Scientist: The target is methionine--tRNA ligase: MEDVTFDDFKKLDLRVAEIKACEDVKGADRLYHLTIDLGEERHIVAGIKGHYEKEELIGKRIIMVANLAPRTIRGITSHGMLLAASNSDKSSVVLVVADKDIPNGSSVS

The starting antibody Fv, numbered sequentially along each chain, is: VH: QVQLQQSGPRLVRPSQTLSLTCAISGDSVSSFYQEWSWIRQSPSRGLEWLGRTLYAIVWWDDYAVSVKSRITVNPDTSRNQFTLQLNSVTPEDTALYYCARTSLEYSEDTGLEDYWGQGTLVTVSS VL: QSALTQPASVSGSPGQSITISCTGTSSNIGYDGYVSWYQQHPDKAPKVLLYEDSKRPSGVSSRFSGSKSGNTASLTISGLQAEDQADYHCSSLASGNVYVFGGGTKLTVL

Predicted starting complex, target first:
């Protein structure tokens, strides 16, 4: 695996965002449709259904790539991607979150 | 211009492991929420979905109940392929095996939803 | 045997319309599962005709249409042509993150 340059790293717009709503996605049983707040409302999809229930996601302050090219999946246009950690056998998948309170939309570096 | 090319043995003895490989060109096995599936076909059972792997922030593997205890579908990002392993085979596993990209997402980039490999007829016999 | 029920065979004359049914349960088609339809000519892999119940991929003739109501999906082929003679399969997403297929329907063009 090649090293990334610092200029490549700077291309990522990493942000803190708060999950405000979570819905199932018809025809995609591993996806949630998340409504998030990063200083403005945004919609993303995340393949974490089965590792998290909807209720426990509301209010979490996740870390996301805010400038990922949009993709449309099952009629939902996703603008960004959250970060998650997983162990080697995928029995544990956890979201990367802000350790302390900080405003929605705060930059991450 | 997605293409799936299958390889693997055509004869496997009972109790052994059936291993098949599906090489992908024109797409990535790690493309977000693309379903990489194995499907088999026999005269007695018709088409039978066996399982899939897909990448969606993490890797997801889902398998048909009928084979769940014996099957593994593995992605290989370095070779851009995915594999089927079916353990403890019996003559009932004799079938024509297909790999497929079975995403139902309509994409302007591809124009098509599904792509299928050429098929591999696998016989399980002593 | 098959989780989805299709007629074993259907026939029609050139120019006619025919309909192939695909009946499931509340755990698949009735569970809000998307239905796909596949056409398979002899010695060929299946090719998708319809996805998400009624949508056509690019390059599929508008003579193929689909509908779904309750636990039953239908494929209609209008203006039947000799080249339509093939096997037709339905599939559905089912609860538990799995896909199920119908038993297949052999269409004969008379």
């Amino acid at each position: 695996m090649e090293d990334v340059t610092f200029d490549d790293f700077k291309k990522l717009d990493l942000r803190v965002a708060e999950i405000k709503a979570c819905e199932d996605v018809k025809g995609a049983d591993r996806l949630y449709h998340l409504t998030i707040d990063l200083g403005e409302e945004r919609h993303i999809v995340a393949g974490i259904k089965g590792h998290y229930e909807k209720e426990e996601l509301i209010g979490k302050r996740i870390i996301m790539v805010a400038n990922l090219a949009p993709r449309t999946i099952r009629g939902i246009t996703s603008h960004g991607m959250l970060l998650a950690a997983s162990n080697s056998d995928k029995s544990s998948v956890v979201l990367v979150v802000a350790d302390k309170d900080i405003p929605n939309g705060s930059s991450v570096s | 211009q997605v293409q799936l090319q299958q390889s693997g043995p055509r004869l496997v003895r009972p109790s052994q492991t059936l291993s098949l490989t599906c090489a992908i060109s024109g797409d990535s096995v790690s493309s977000f929420y693309q379903e990489w599936s194995w499907i088999r076909q026999s005269p007695s059972r018709g088409l039978e979905w066996l399982g899939r792997t897909l990448y969606a922030i993490v890797w997801w593997d889902d398998y048909a109940v009928s084979v769940k205890s014996r099957i593994t579908v593995n992605p290989d990002t370095s070779r851009n392929q995915f594999t089927l392993q079916l353990n403890s085979v019996t003559p009932e596993d004799t079938a024509l095996y297909y790999c497929a990209r079975t995403s139902l997402e309509y994409s302007e980039d591809t124009g098509l939803e599904d792509y299928w490999g050429q098929g591999t007829l696998v016989t399980v016999s002593s | 045997q098959s989780a989805l029920t299709q007629p074993a065979s259907v026939s029609g004359s050139p120019g006619q319309s025919i309909t192939i049914s695909c009946t499931g349960t509340s755990s698949n088609i009735g569970y809000d599962g998307y239905v796909s339809w596949y056409q398979q000519h002899p010695d060929k892999a299946p090719k998708v005709l319809l996805y998400e119940d009624s949508k056509r991929p690019s390059g599929v003739s508008s003579r193929f249409s689909g509908s779904k109501s309750g636990n039953t999906a239908s494929l209609t082929i209008s203006g039947l042509q000799a080249e339509d003679q093939a096997d037709y399969h339905c599939s559905s997403l089912a609860s538990g993150n799995v896909y199920v297929f119908g038993g297949g329907t052999k269409l004969t063009v008379l």

Colleague: All the structures and binding effects here are computed, not measured.

Scientist: For the first trial, should I prioritize heavy A56N when choosing which binders to make?

Colleague: No, predicted binding falls. In CDR-H2, heavy A56 only grazes target L31 and G47. Asparagine hydrogen-bonds to the target G47 backbone, but heavy F32 loses target V45, and heavy Y33 loses its packing against target A28 and R30. Those losses may outweigh the new bond.

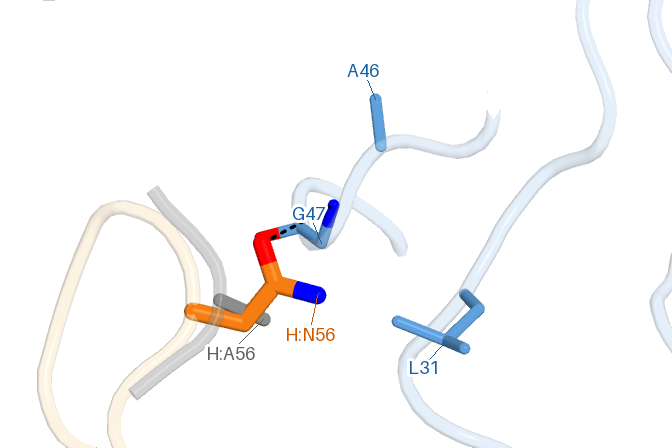
Heavy A56N near target L31, A46 and G47, with the old side chain gray, the new one orange and target residues blue. Each close-up shows one of several predicted models, with close polar atoms joined by dashes; only those that persist from model to model count as bonds in the text.

Scientist: If we make heavy A56L instead, do we lose affinity?

Colleague: No, predicted affinity is about the same. Leucine rests against target L31 and G47, while packing elsewhere is both gained and lost. It looks like an even trade, and the starting sequence remains the working design.

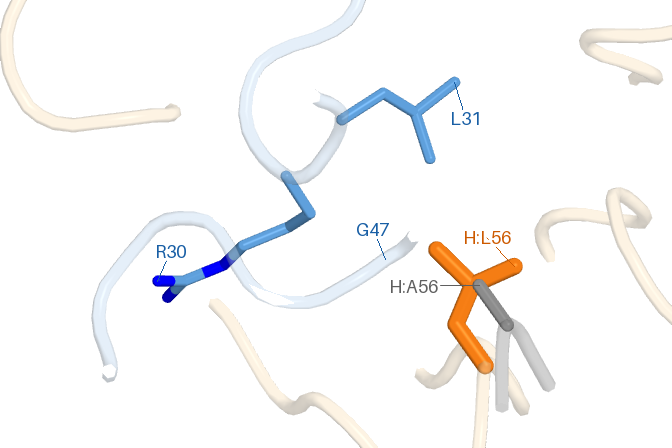
Heavy A56L beside target R30, L31 and G47.

Scientist: Would ordering heavy W59D give me a better binder than I have now?

Colleague: No, a far worse one is predicted. This CDR-H2 tryptophan lies against target K90. Aspartate keeps that contact and adds a hydrogen bond through its backbone, so the local contacts don't explain the drop. Farther off, heavy F32 trades target V45 and I73 for L68, which may contribute.

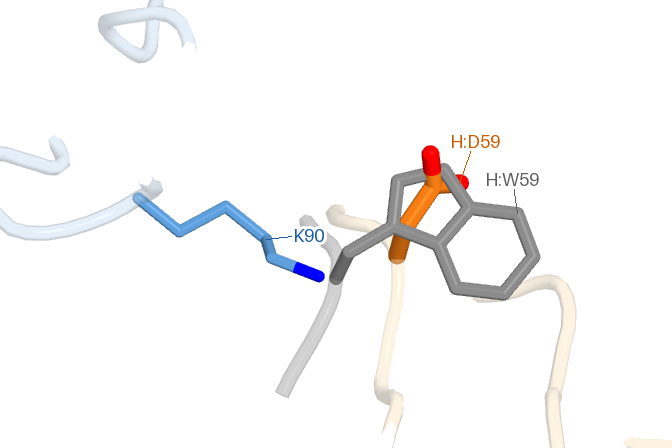
Heavy W59D beside target K90.

Scientist: Would the antibody bind better or worse after light D32Y?

Colleague: Worse, by the prediction. Light D32, in CDR-L1, forms a salt bridge with target K26. Tyrosine instead touches target G27 and hydrogen-bonds to D29. An acidic side chain seems better suited to the neighborhood of that lysine.

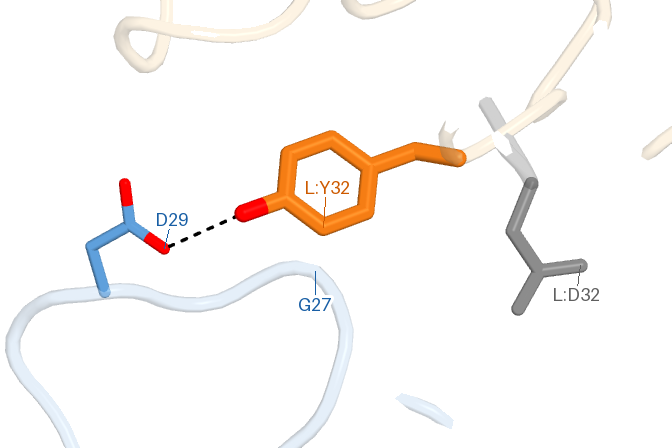
Light D32Y near target G27 and D29, with the old binder laid onto the new pose.

Scientist: Does the heavy F32L variant bind less or more avidly than the working design?

Colleague: More avidly, as modelled, so it becomes the working design. In CDR-H1, phenylalanine contacts target V45, I73 and M81, whereas leucine contacts R71 and M81. Neighboring heavy Y33 leaves target A28 and R30 to sit against V45 and bond to its backbone. The smaller hydrophobic residue may give its neighbor room to settle.

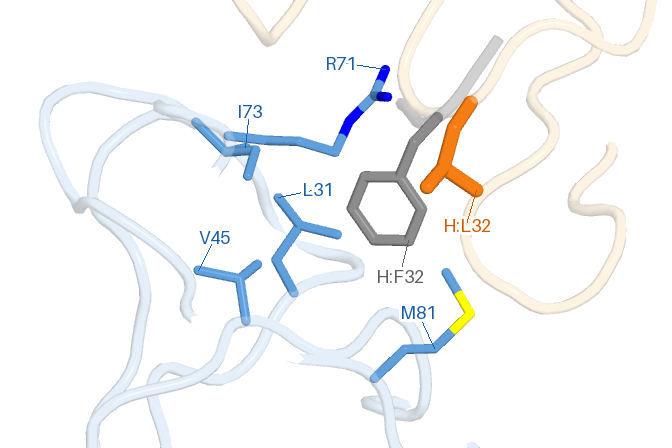
Heavy F32L among target L31, V45, R71, I73 and M81.

Scientist: Should I prioritize combining heavy R52H and A56E with light N97T and Y99F?

Colleague: No, binding is expected to fall. Heavy H52 removes a positive charge near target R30 but makes no lasting contact, and neither does light F99. Heavy E56 meets target L31 and bonds to the G47 backbone, while light T97 keeps target D29 but loses R30. Heavy Y33 also loses its packing against target L31 and V45. No single mutation can be blamed.

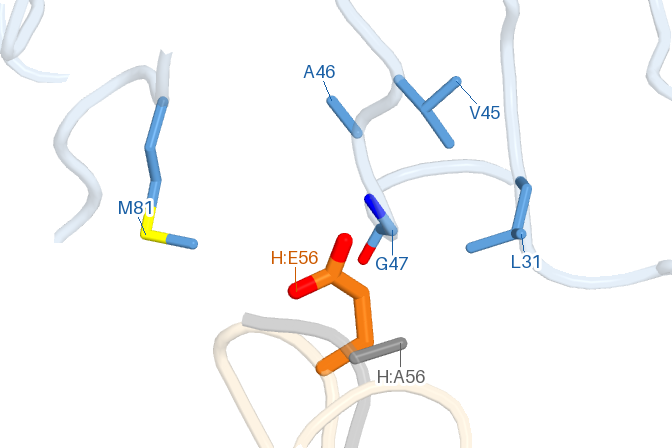
Heavy A56E among target L31, V45, A46, G47 and M81.

Scientist: If we make heavy L32R, I57L and W60Y with light L93Y, do we lose affinity?

Colleague: Yes, computed affinity falls. Heavy R32 puts a positive charge beside target R71, heavy L57 swaps target A46 and M81 for G47 and A84, and heavy Y60 loses the target stretch from I48 to H51. Light Y93 adds hydrogen bonds to target D29, apparently too little to compensate.

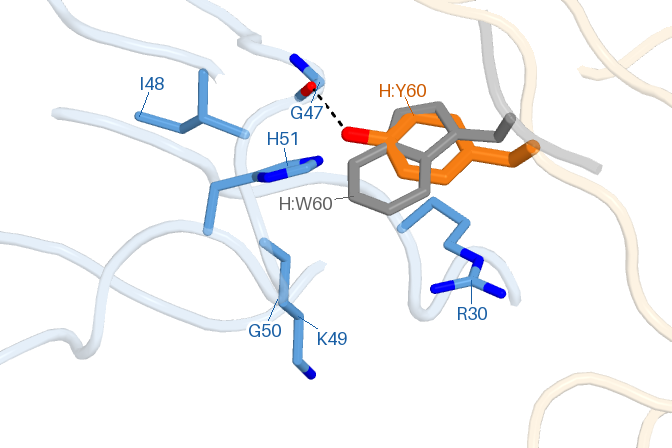
Heavy W60Y, one mutation in this trial, with target R30 and G47 through H51.

Scientist: Would ordering heavy W60Y alone give me a better binder?

Colleague: No, it is predicted to be worse. Heavy W60, in CDR-H2, spreads across target R30 and G47 through H51. Tyrosine keeps the hydrogen bond to the target G47 backbone but no longer reaches I48, K49 or G50. That suggests the breadth of tryptophan's double ring matters here.

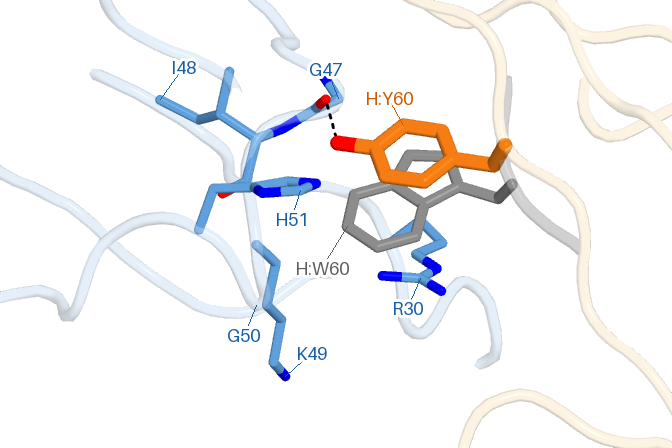
Heavy W60Y with target R30, G47, I48, K49, G50 and H51.

Scientist: Would binding be better or worse after heavy L104S?

Colleague: Far worse, in the prediction. This CDR-H3 leucine nestles against target A28 and L31 and shares a backbone-to-backbone hydrogen bond with R74. Serine holds no stable contact, the pose shifts, and heavy Y33 loses its packing against target L31 and V45. With these particular neighbors, leucine seems to steady the pose.

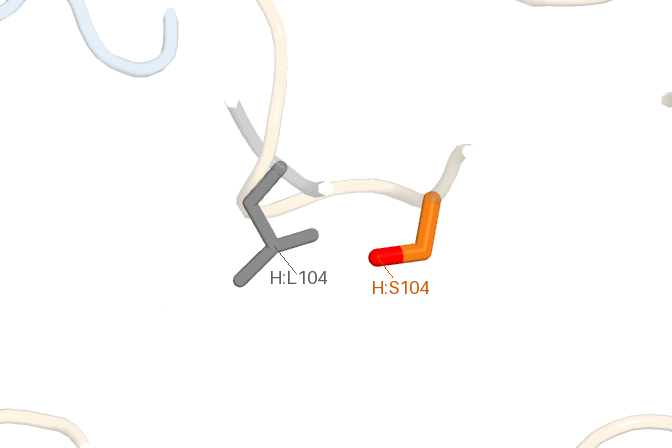
Heavy L104S with the old binder laid onto the new pose and no target residue close enough to draw.

Scientist: Does a variant with heavy I57Q, W60L and L104V plus light N97L bind less or more avidly than the working design?

Colleague: Far less avidly, as modelled, so it is not carried forward. Heavy Q57 bonds to the target L82 backbone, and light L97 still contacts target D29 and R30. Heavy L60, however, loses target I48 through H51 and the G47 hydrogen bond, and heavy V104 loses target A28 and L31. Lost packing is a plausible cause, though no mutation is isolated.

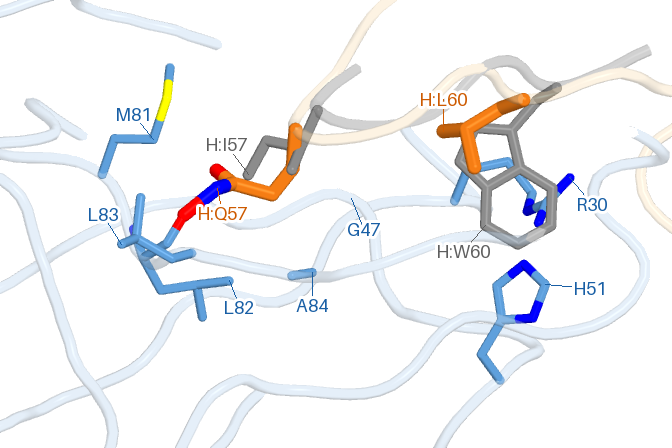
Heavy W60L and I57Q with target R30, G47, H51 and M81 through A84.

Scientist: Should I prioritize combining heavy Y33F, L54F, L104S and E105V?

Colleague: Yes, predicted binding rises, and all four join the working design. Heavy F33 gives up the hydrogen bond to target V45 but still contacts L31, V45 and I73, and adds R71. Heavy F54, in CDR-H2, reaches target R30, where leucine had no stable contact, and nearby heavy I57 gains target G47 and I48. Heavy S104 and V105 only skim the target, and the salt bridge from heavy E105 to target R71 disappears. The credit can't be divided, but heavy L104S, costly alone, can evidently be tolerated among different neighbors.

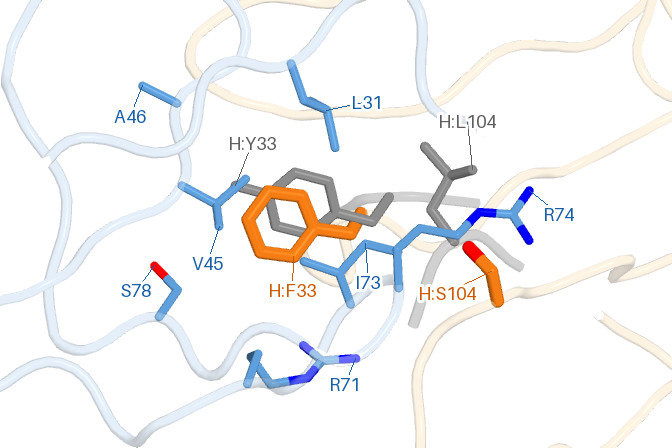
Heavy Y33F and L104S with target L31, V45, R71, I73 and R74.

Scientist: If we make heavy I57T, do we lose affinity?

Colleague: No, we are predicted to gain it, and the mutation joins the working design. In CDR-H2, isoleucine touches target A46, G47, I48, M81 and L82. Threonine keeps only G47 and I48 but hydrogen-bonds to the G47 backbone. Target D29 also gains a salt bridge with heavy R52 and a hydrogen bond with light N97. A small polar residue may allow a better overall fit.

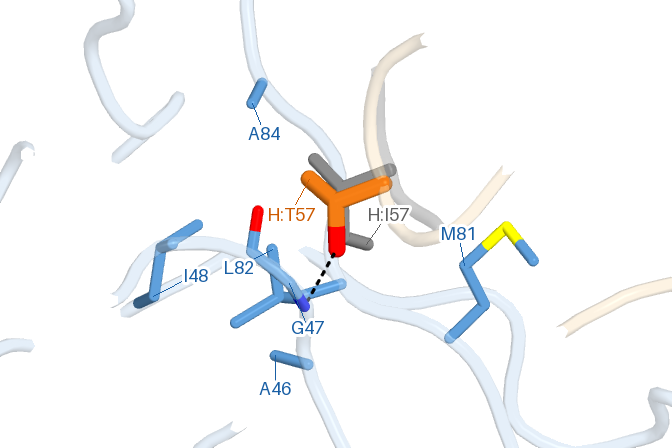
Heavy I57T among target A46, G47, I48, M81, L82 and A84.

Scientist: Would ordering heavy S103R give me a better binder?

Colleague: No, a far worse one is expected. This CDR-H3 serine just brushes target R74, and arginine finds no lasting partner. Heavy Y106 gains contacts, but heavy L32 loses target M81, heavy F33 loses target V45, and the salt bridge to target D29 breaks. The harm appears indirect.

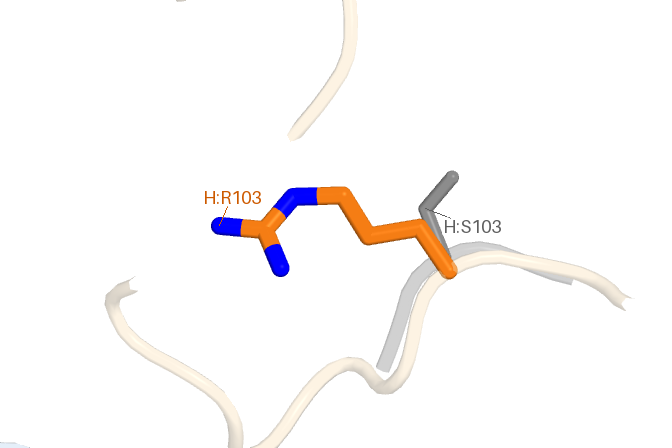
Heavy S103R with the old binder laid onto the new pose and no target residue near enough to show.

Scientist: Would binding be better or worse after heavy L32Q, A56V, V105D and S107D?

Colleague: Worse, as computed. Heavy V56 fits against target L31 and G47, but heavy Q32 loses the packing with target R71 and M81, heavy D105 hardly reaches target I73, and heavy D107 makes no lasting contact. Replacing hydrophobic contacts with polar groups may be the cost.

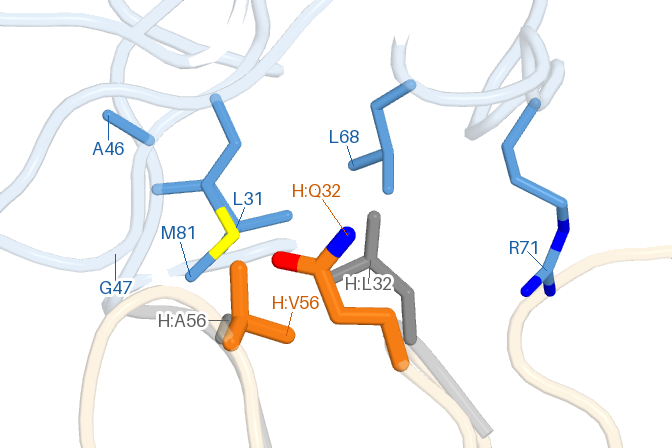
Heavy L32Q and A56V with target L31, A46, G47, L68, R71 and M81.

Scientist: Does the light D32E variant bind less or more avidly than the working design?

Colleague: About equally, by the prediction, so aspartate stays. It now touches target K26 without a salt bridge, and glutamate only grazes K26 and G27. Keeping the negative charge may be enough.

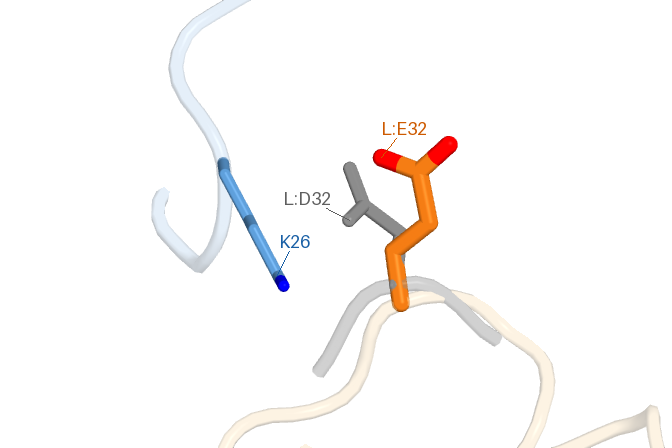
Light D32E beside target K26.

Scientist: Should I prioritize heavy S104D?

Colleague: There is no particular reason to, since predicted binding is about unchanged. Serine lightly touches target I73 and R74. Aspartate bonds to R74 through its own backbone, so its charge seems to add little. Serine stays.

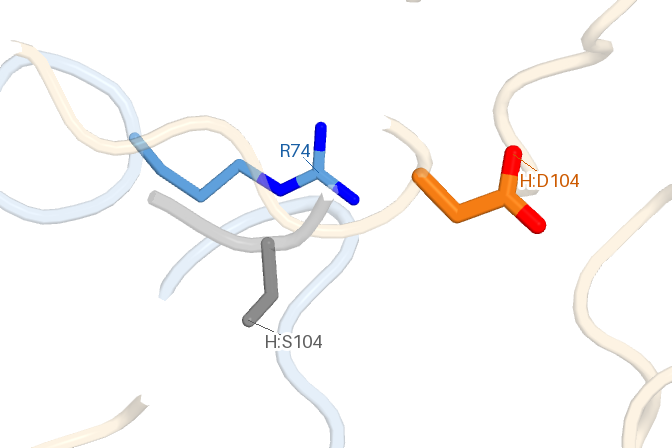
Heavy S104D near target R74, with the old binder laid onto the new pose.

Scientist: Which design is best overall?

Colleague: The one with heavy F32L, Y33F, L54F, I57T, L104S and E105V, predicted to bind far better than the start, with a confidently modelled interface: VH: QVQLQQSGPRLVRPSQTLSLTCAISGDSVSSLFQEWSWIRQSPSRGLEWLGRTFYATVWWDDYAVSVKSRITVNPDTSRNQFTLQLNSVTPEDTALYYCARTSSVYSEDTGLEDYWGQGTLVTVSS VL: QSALTQPASVSGSPGQSITISCTGTSSNIGYDGYVSWYQQHPDKAPKVLLYEDSKRPSGVSSRFSGSKSGNTASLTISGLQAEDQADYHCSSLASGNVYVFGGGTKLTVL

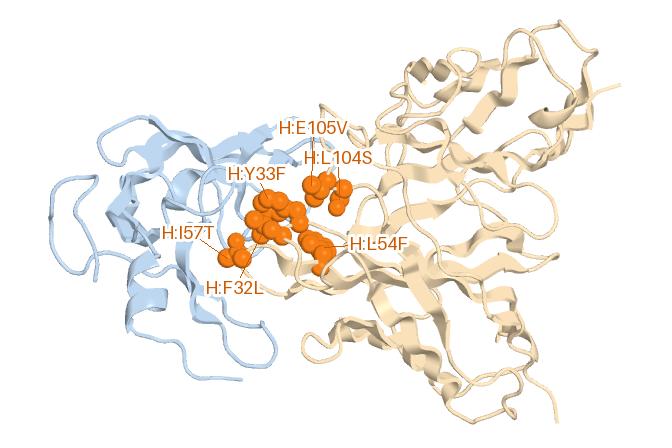
The final complex, with the target pale blue, the binder pale orange and the changed side chains as orange spheres.

Scientist: What does this target want from a binder?

Colleague: The predictions favor tryptophan at heavy 60 and threonine at heavy 57, both bonding to the target G47 backbone. They favor leucine at heavy 32 against target R71 and M81 and, as part of a set, phenylalanines at heavy 33 and 54 against target L31, V45, I73 and R30. Around these, heavy R52, heavy D62 and light E52 pair with target D29, R30 and R74 respectively, and an acid at light 32 suits target K26.

They disfavor shrinking heavy W60, aspartate at heavy 59, arginine at heavy 103, asparagine at heavy 56 and tyrosine at light 32. Serine at heavy 104 is tolerated only alongside other mutations, and an added hydrogen bond often fails to repay lost packing.